# A nanobody against the helical face of a DUF718 domain protein

The target was a DUF718 domain protein from Penicillium digitatum, and the sequence shown may be just one domain of it. The site was mostly helical, spanning the target's residues 18 to 33 and 78 to 90, with K29 and W31 contributed by a loop.

Target: MAQPQPRRFAQIVHLKPSAVAAYKECHAKVWPEILQKIKECNIVDYSIYFDNDRTLFATFKYVGTDIEADMESMRSSSKMREWWNMTDGMQVG

Starting nanobody: QVQLVESGGALVQPGGSLRLSCAASGFTSPIKLIRWYRQAPGKEREWVAGMLVKSGYTSYEDSVKGRFTISRDDARNTVYLQMNSLKPEDTAVYYCNVFSDRDYWGQGTQVTVSS

Numbering is sequential along each chain and follows no antibody scheme. Every structure and binding effect here was computed rather than measured. Each step was built on, and compared with, the best design so far, called the parent sequence.

## CDR1 and the flank of CDR2

The first step swapped R to Y at position 35, in the binder's CDR1. The arginine formed a salt bridge with the target's E82, close to the like charge of K79. Introduced into this binder, the swap was a large setback for predicted binding. The variant had no reliable placement on the target, suggesting that the salt bridge mattered more than any repulsion from K79.

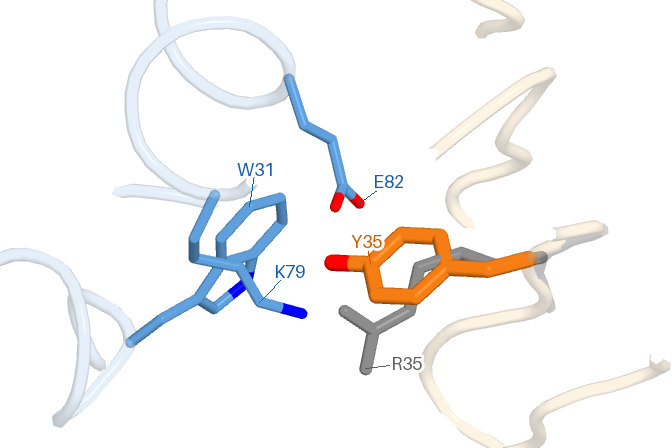
R to Y at position 35, laid onto the parent's pose, with the old side chain gray, the new one orange and the target's W31, K79 and E82 blue. The close-ups each come from a single predicted structure, whose polar contacts are dashed; the discussion ignores those that don't recur across predictions.

Next came Y to N at position 57, in CDR2. The tyrosine lay against the target's A22, M86 and M90 and hydrogen-bonded to the backbone of both methionines. Predicted affinity stood below that of the parent sequence. No dependable pose emerged; presumably a short amide could not cover this nonpolar patch as a ring did.

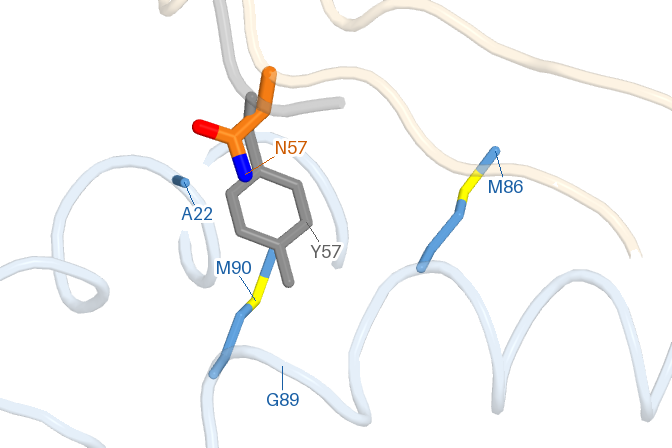
Y to N at position 57, with the target's A22, M86, G89 and M90.

The third step put R to W at position 35, again replacing the partner of the target's E82. Per the model, binding moved sharply downward. The docking was uncertain, and like tyrosine, tryptophan probably failed because aromatic bulk could not stand in for a positive charge.

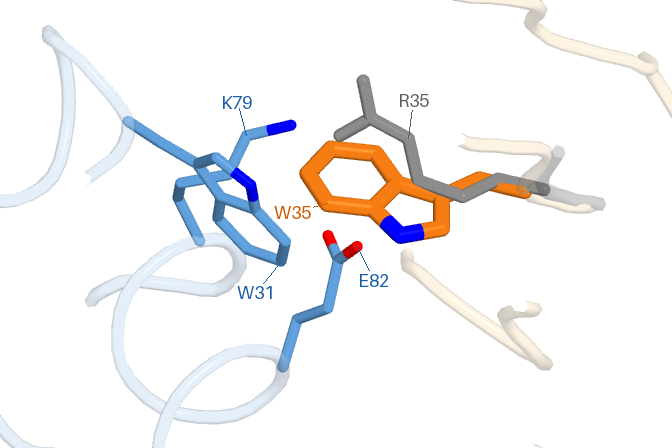
R to W at position 35, laid onto the parent's pose, with the target's W31, K79 and E82.

Then came K to H at position 32, a CDR1 residue that only grazed the target's E25. Relative to the parent sequence, the swap seemed in the model to favor complex formation, and it was kept. Histidine grazed E25 too, so the contacts did not explain the gain.

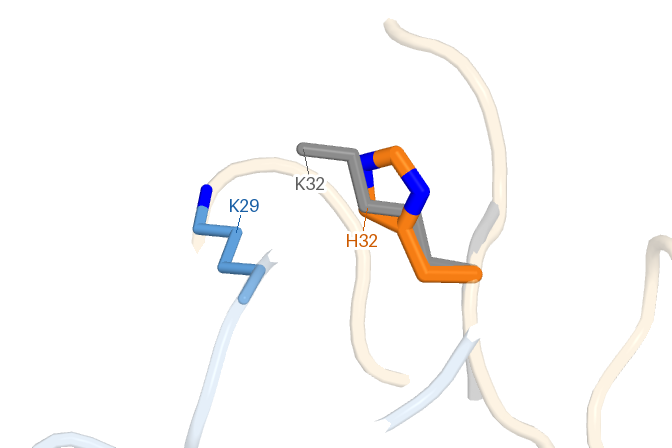
K to H at position 32, with the target's K29.

On this new background, R to Y at position 35 was repeated, with the arginine still bridging to the target's E82. Carrying it, the binder was predicted to be much weaker than the parent sequence. Again no trustworthy complex appeared, consistent with a need for the charge.

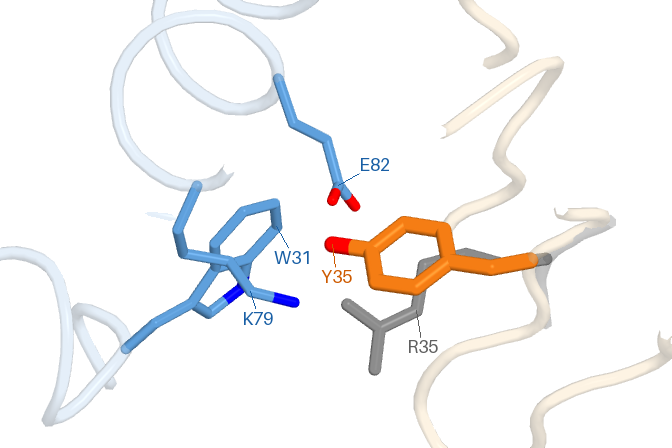
R to Y at position 35, laid onto the parent's pose, with the target's W31, K79 and E82.

The following step combined S to N at position 55 with Y to P at position 57. The serine touched the target's A22 and hydrogen-bonded to E25 through both side chain and backbone, while the tyrosine covered A22, M86 and M90. With this pair, affinity was expected to decrease steeply. The pose was unresolved. Proline lacks an aromatic face and constrains the backbone, but either swap could have been responsible.

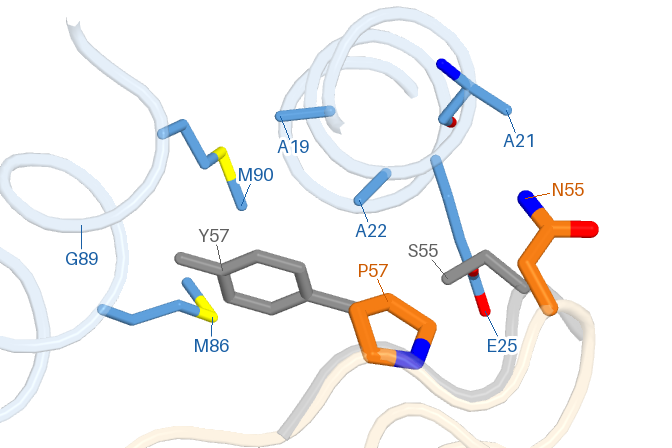
S to N at position 55 and Y to P at position 57, laid onto the parent's pose, with the target's A22, E25, M86 and M90.

Another pair followed: Y to W at position 57 and, in CDR3, F to Q at position 99. Besides covering its patch, the tyrosine bonded to the target's backbone at M86, G89 and M90; the phenylalanine merely brushed K29. Together the swaps were an improvement for predicted binding, and both entered the parent sequence. Tryptophan spread over the target's A19, A22, G89 and M90, keeping the backbone bond to M86, while glutamine skimmed W31. A broader ring plausibly suited a surface of alanines and glycine, though neither swap was tested alone.

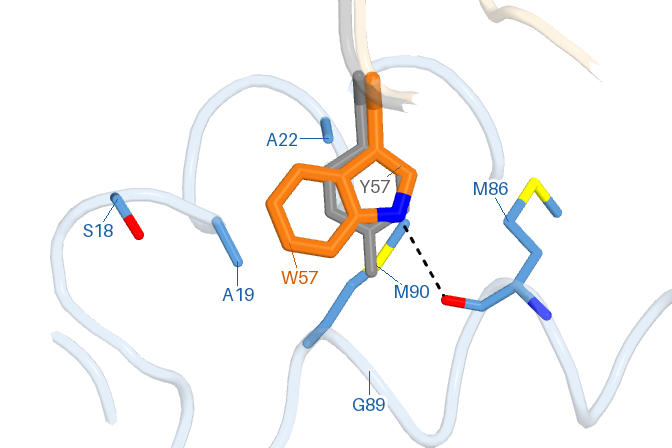
Y to W at position 57, with the target's A19, A22, M86, G89 and M90.

## CDR2 along the target's E25 helix

The next swap was S to I at position 55, where serine sat against the target's A22 and bonded to E25. Modelled affinity stood far below that of the parent sequence. The variant could not be placed with confidence, perhaps because isoleucine both removed the hydroxyl and brought branched bulk against the helix.

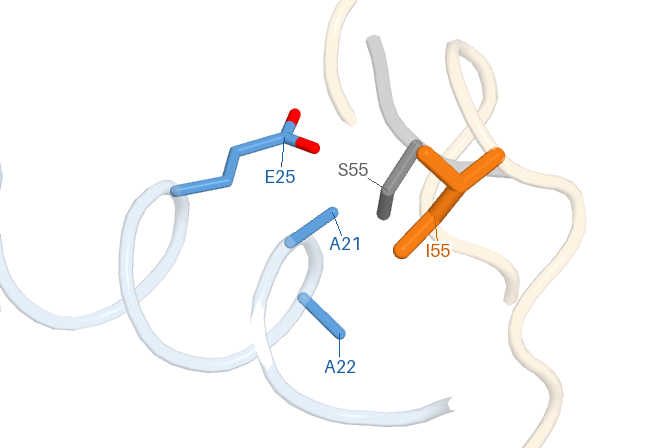
S to I at position 55, with the target's A21, A22 and E25.

S to Y at position 55 replaced the same serine and its bonds to the target's E25. Per the model, binding dropped a long way. The ring lay on the target's A21, A22 and E25, but without those hydrogen bonds. Elsewhere the binder's R35 gained a salt bridge to the target's E33, while binder residues L33 and Y37 lost the target's W31 and K79, respectively. The ring seemed to have shifted the whole interface.

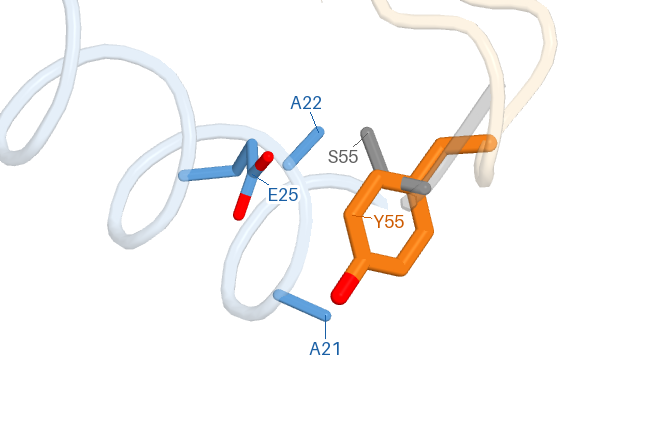
S to Y at position 55, with the target's A21, A22 and E25.

Nearby, L to F at position 52 changed a CDR2 residue nestled among the target's A22, E25, C26 and M86. The swap was predicted to disfavor complex formation. Phenylalanine reached M90 but gave up A22, and the binder's W47 and S59 picked up contacts with the target's M86 and N85. Leucine's shape probably matched this hollow better than a flat ring.

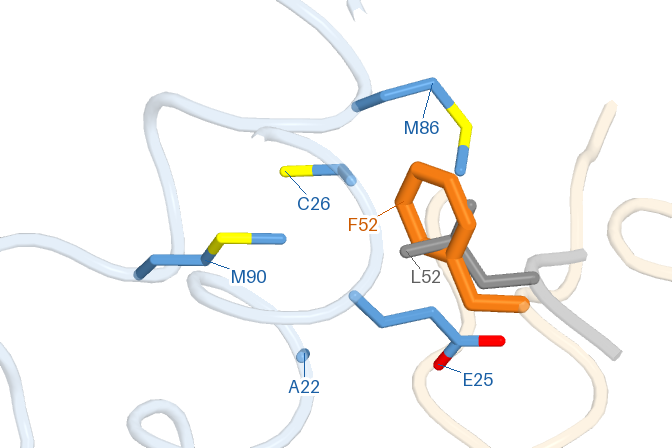
L to F at position 52, with the target's A22, E25, C26, M86 and M90.

S to F at position 55 again exchanged the serine bonded to the target's E25. Carrying it, the nanobody was computed to be a far weaker binder. The ring touched A21, A22 and E25 on the target, but the hydrogen bonds to E25 disappeared, including those from the backbone of the binder's V53 and K54. Bulk here apparently pushed the loop off the glutamate.

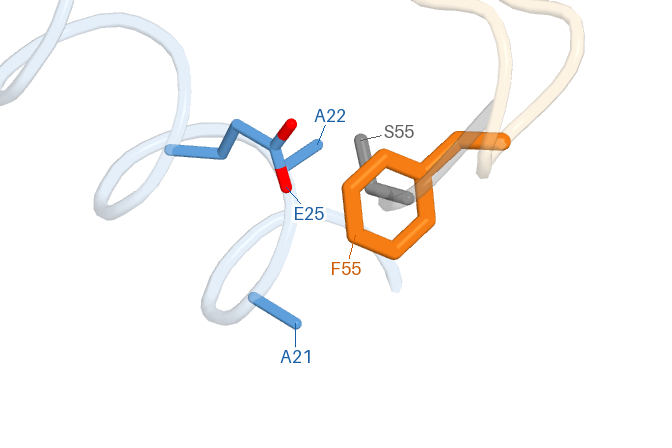
S to F at position 55, with the target's A21, A22 and E25.

## The target's M86 helix and the surrounding loops

S to Y at position 59 altered a CDR2 residue whose only contact was the target's M86. Affinity was predicted to increase, and the swap joined the parent sequence. Tyrosine rested on both E82 and M86 and hydrogen-bonded to E82, while the binder's framework E46 gained a bond to the target's S78. The ring likely filled space that serine left open and carried a hydroxyl out to the carboxylate.

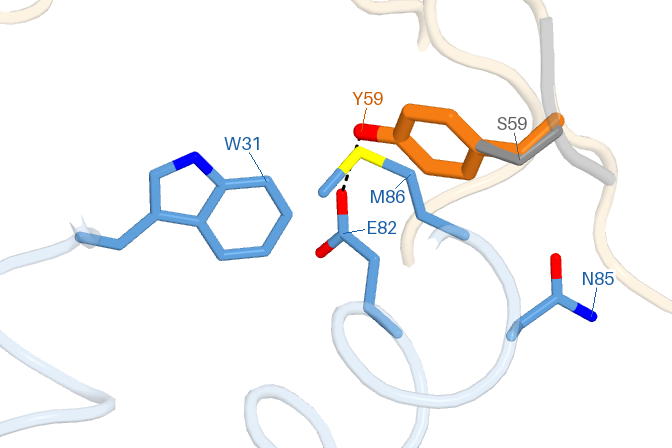
S to Y at position 59, with the target's W31, E82, N85 and M86.

The next step paired L to I at position 52, in the target's hollow around C26, with Y to G at position 59, on E82 and M86. The pair was a large setback for modelled binding. Isoleucine kept all of leucine's partners, whereas glycine hardly reached the target's N85 and M86. The binder's E61 gained a salt bridge to the target's R81, but contacts with W31 and S78 were lost. Removing the ring was the likelier cause, though it was not isolated.

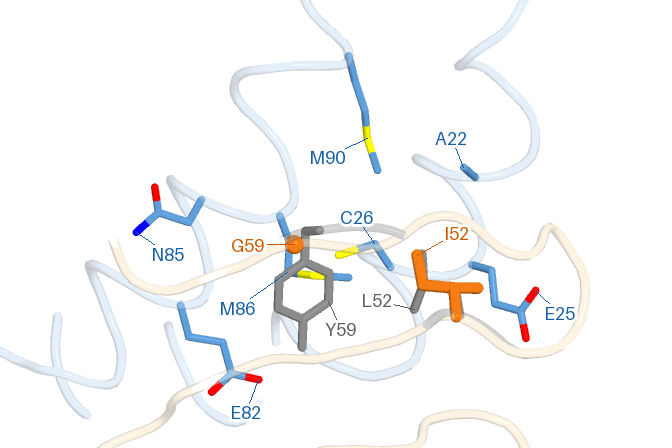
L to I at position 52 and Y to G at position 59, with the target's C26, E82, N85 and M86.

H to N at position 32 came together with S to L at position 55. The histidine lightly touched the target's E25 and K29; the serine met A21 and A22 and bonded to E25. Predicted affinity stood far below that of the parent sequence. No convincing pose was found. This resembled the other bulky swaps at position 55, although the asparagine may have contributed.

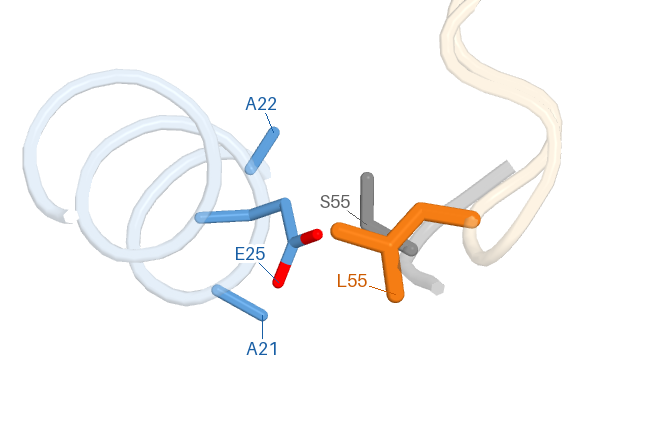
S to L at position 55, with the target's A21, A22 and E25.

S to F at position 29 changed a CDR1 residue with no steady target contact. Per the model, binding moved neither up nor down appreciably, and the parent sequence stayed. Phenylalanine found no lasting partner either, presumably lying too far from the target.

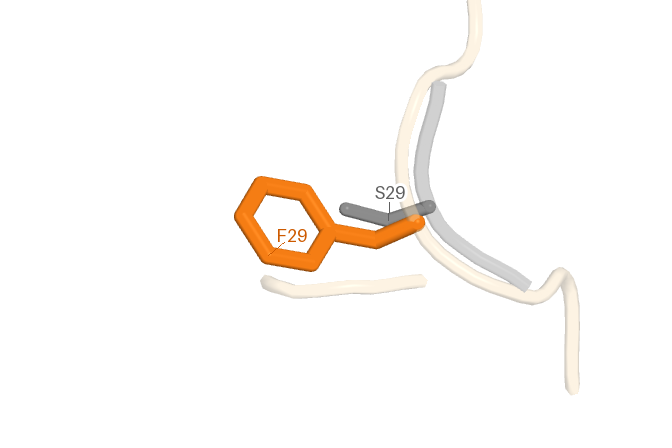
S to F at position 29, with no target residue close enough to be drawn.

Then L to V at position 52 accompanied Y to R at position 59, replacing the leucine beside the target's C26 and the tyrosine on E82 and M86. In the model, the pair seemed to strongly disfavor complex formation. The binding geometry was uncertain. Valine may have underfilled the hollow, or arginine may have covered M86 poorly; the two could not be separated.

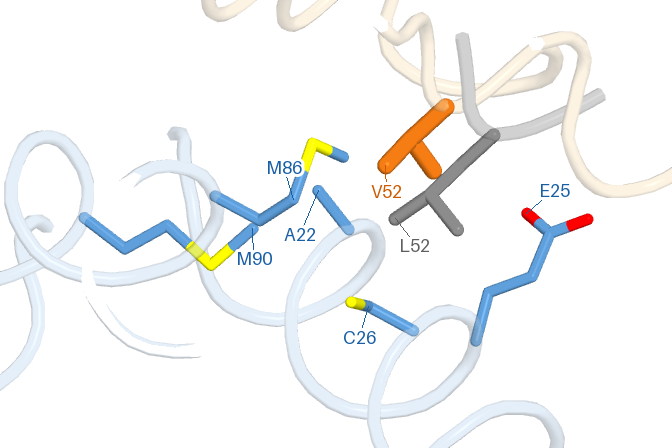
L to V at position 52, with the target's A22, E25, C26, M86 and M90.

L to W at position 52 and Y to G at position 59 changed the same two residues, both touching the target's M86. Carrying them, the binder was expected to be much weaker than the parent sequence. Tryptophan reached the target's W31 and W83 but left A22, glycine made only glancing contact, and bonds to the target's S78 and N85 were lost. Extra bulk at one position apparently did not make up for a missing ring at the other.

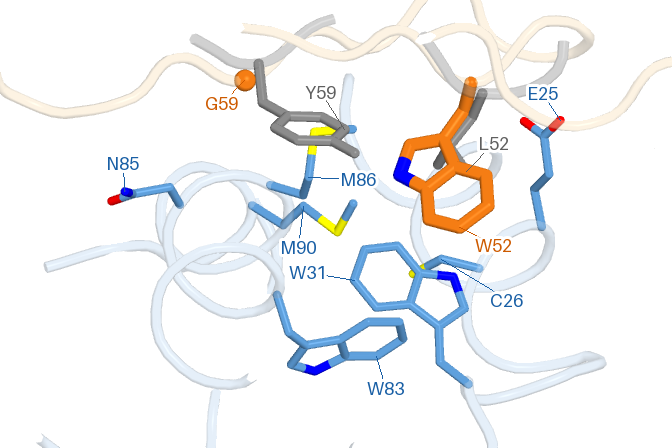
L to W at position 52 and Y to G at position 59, with the target's C26, W31, W83 and M86.

Y to K at position 59 replaced the ring on the target's E82 and M86 without any other swap. Affinity was predicted to fall markedly. Lysine ran past N85 and M86 to form a salt bridge with the target's D88, abandoning E82, and the binder's E46 lost its bond to the target's S78. A flexible, probably exposed ion pair seemed a poor trade for tyrosine's packing and hydrogen bond.

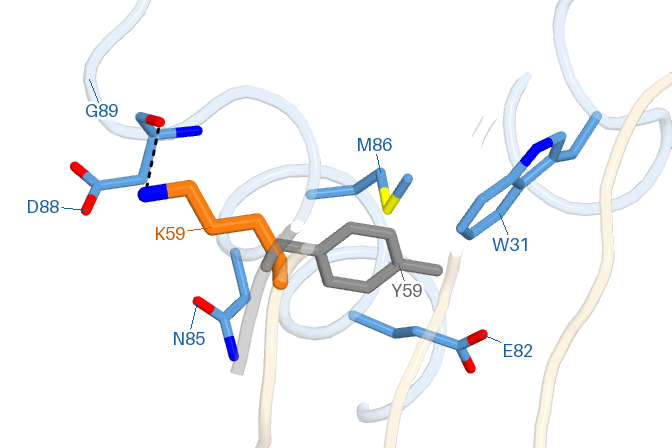
Y to K at position 59, with the target's E82, N85, M86 and D88.

## The whole interface

The best design carried K to H at position 32, Y to W at position 57, S to Y at position 59 and F to Q at position 99. It was predicted to bind far better than the starting nanobody, with a confidently modelled interface.

Final sequence: QVQLVESGGALVQPGGSLRLSCAASGFTSPIHLIRWYRQAPGKEREWVAGMLVKSGWTYYEDSVKGRFTISRDDARNTVYLQMNSLKPEDTAVYYCNVQSDRDYWGQGTQVTVSS

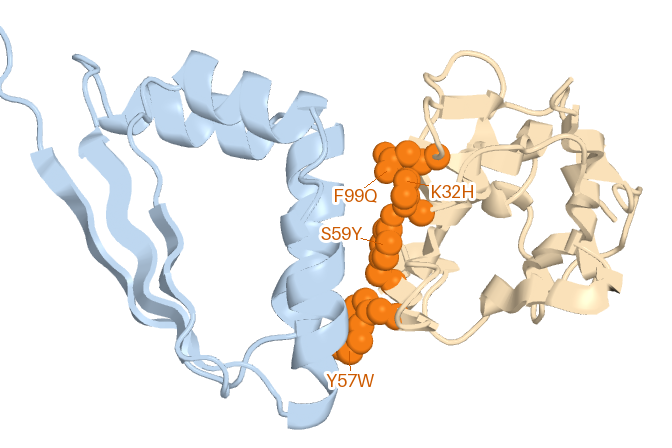
The whole final complex, with the target pale blue, the binder pale orange and the side chains that differ from the start as orange spheres.

The predictions favored a binder that satisfied two target glutamates and covered the nonpolar surface between them. For the target's E82, that meant a positive arginine at binder position 35 and a tyrosine at 59 that also lay on M86. For the target's E25, it meant a small serine at 55, with the backbone of binder residues 53 to 55 close enough to hydrogen-bond. Between them, the model preferred leucine at 52 and a broad aromatic at 57, with tryptophan in the best design. Framework residues Y37, E46, W47, Y60 and D62 supported these contacts along the target's S78 to N85 stretch.

The predictions argued against aromatics at binder positions 35 and 52, bulk at 55, a short polar residue at 57, and giving up the ring at 59, even for a new salt bridge.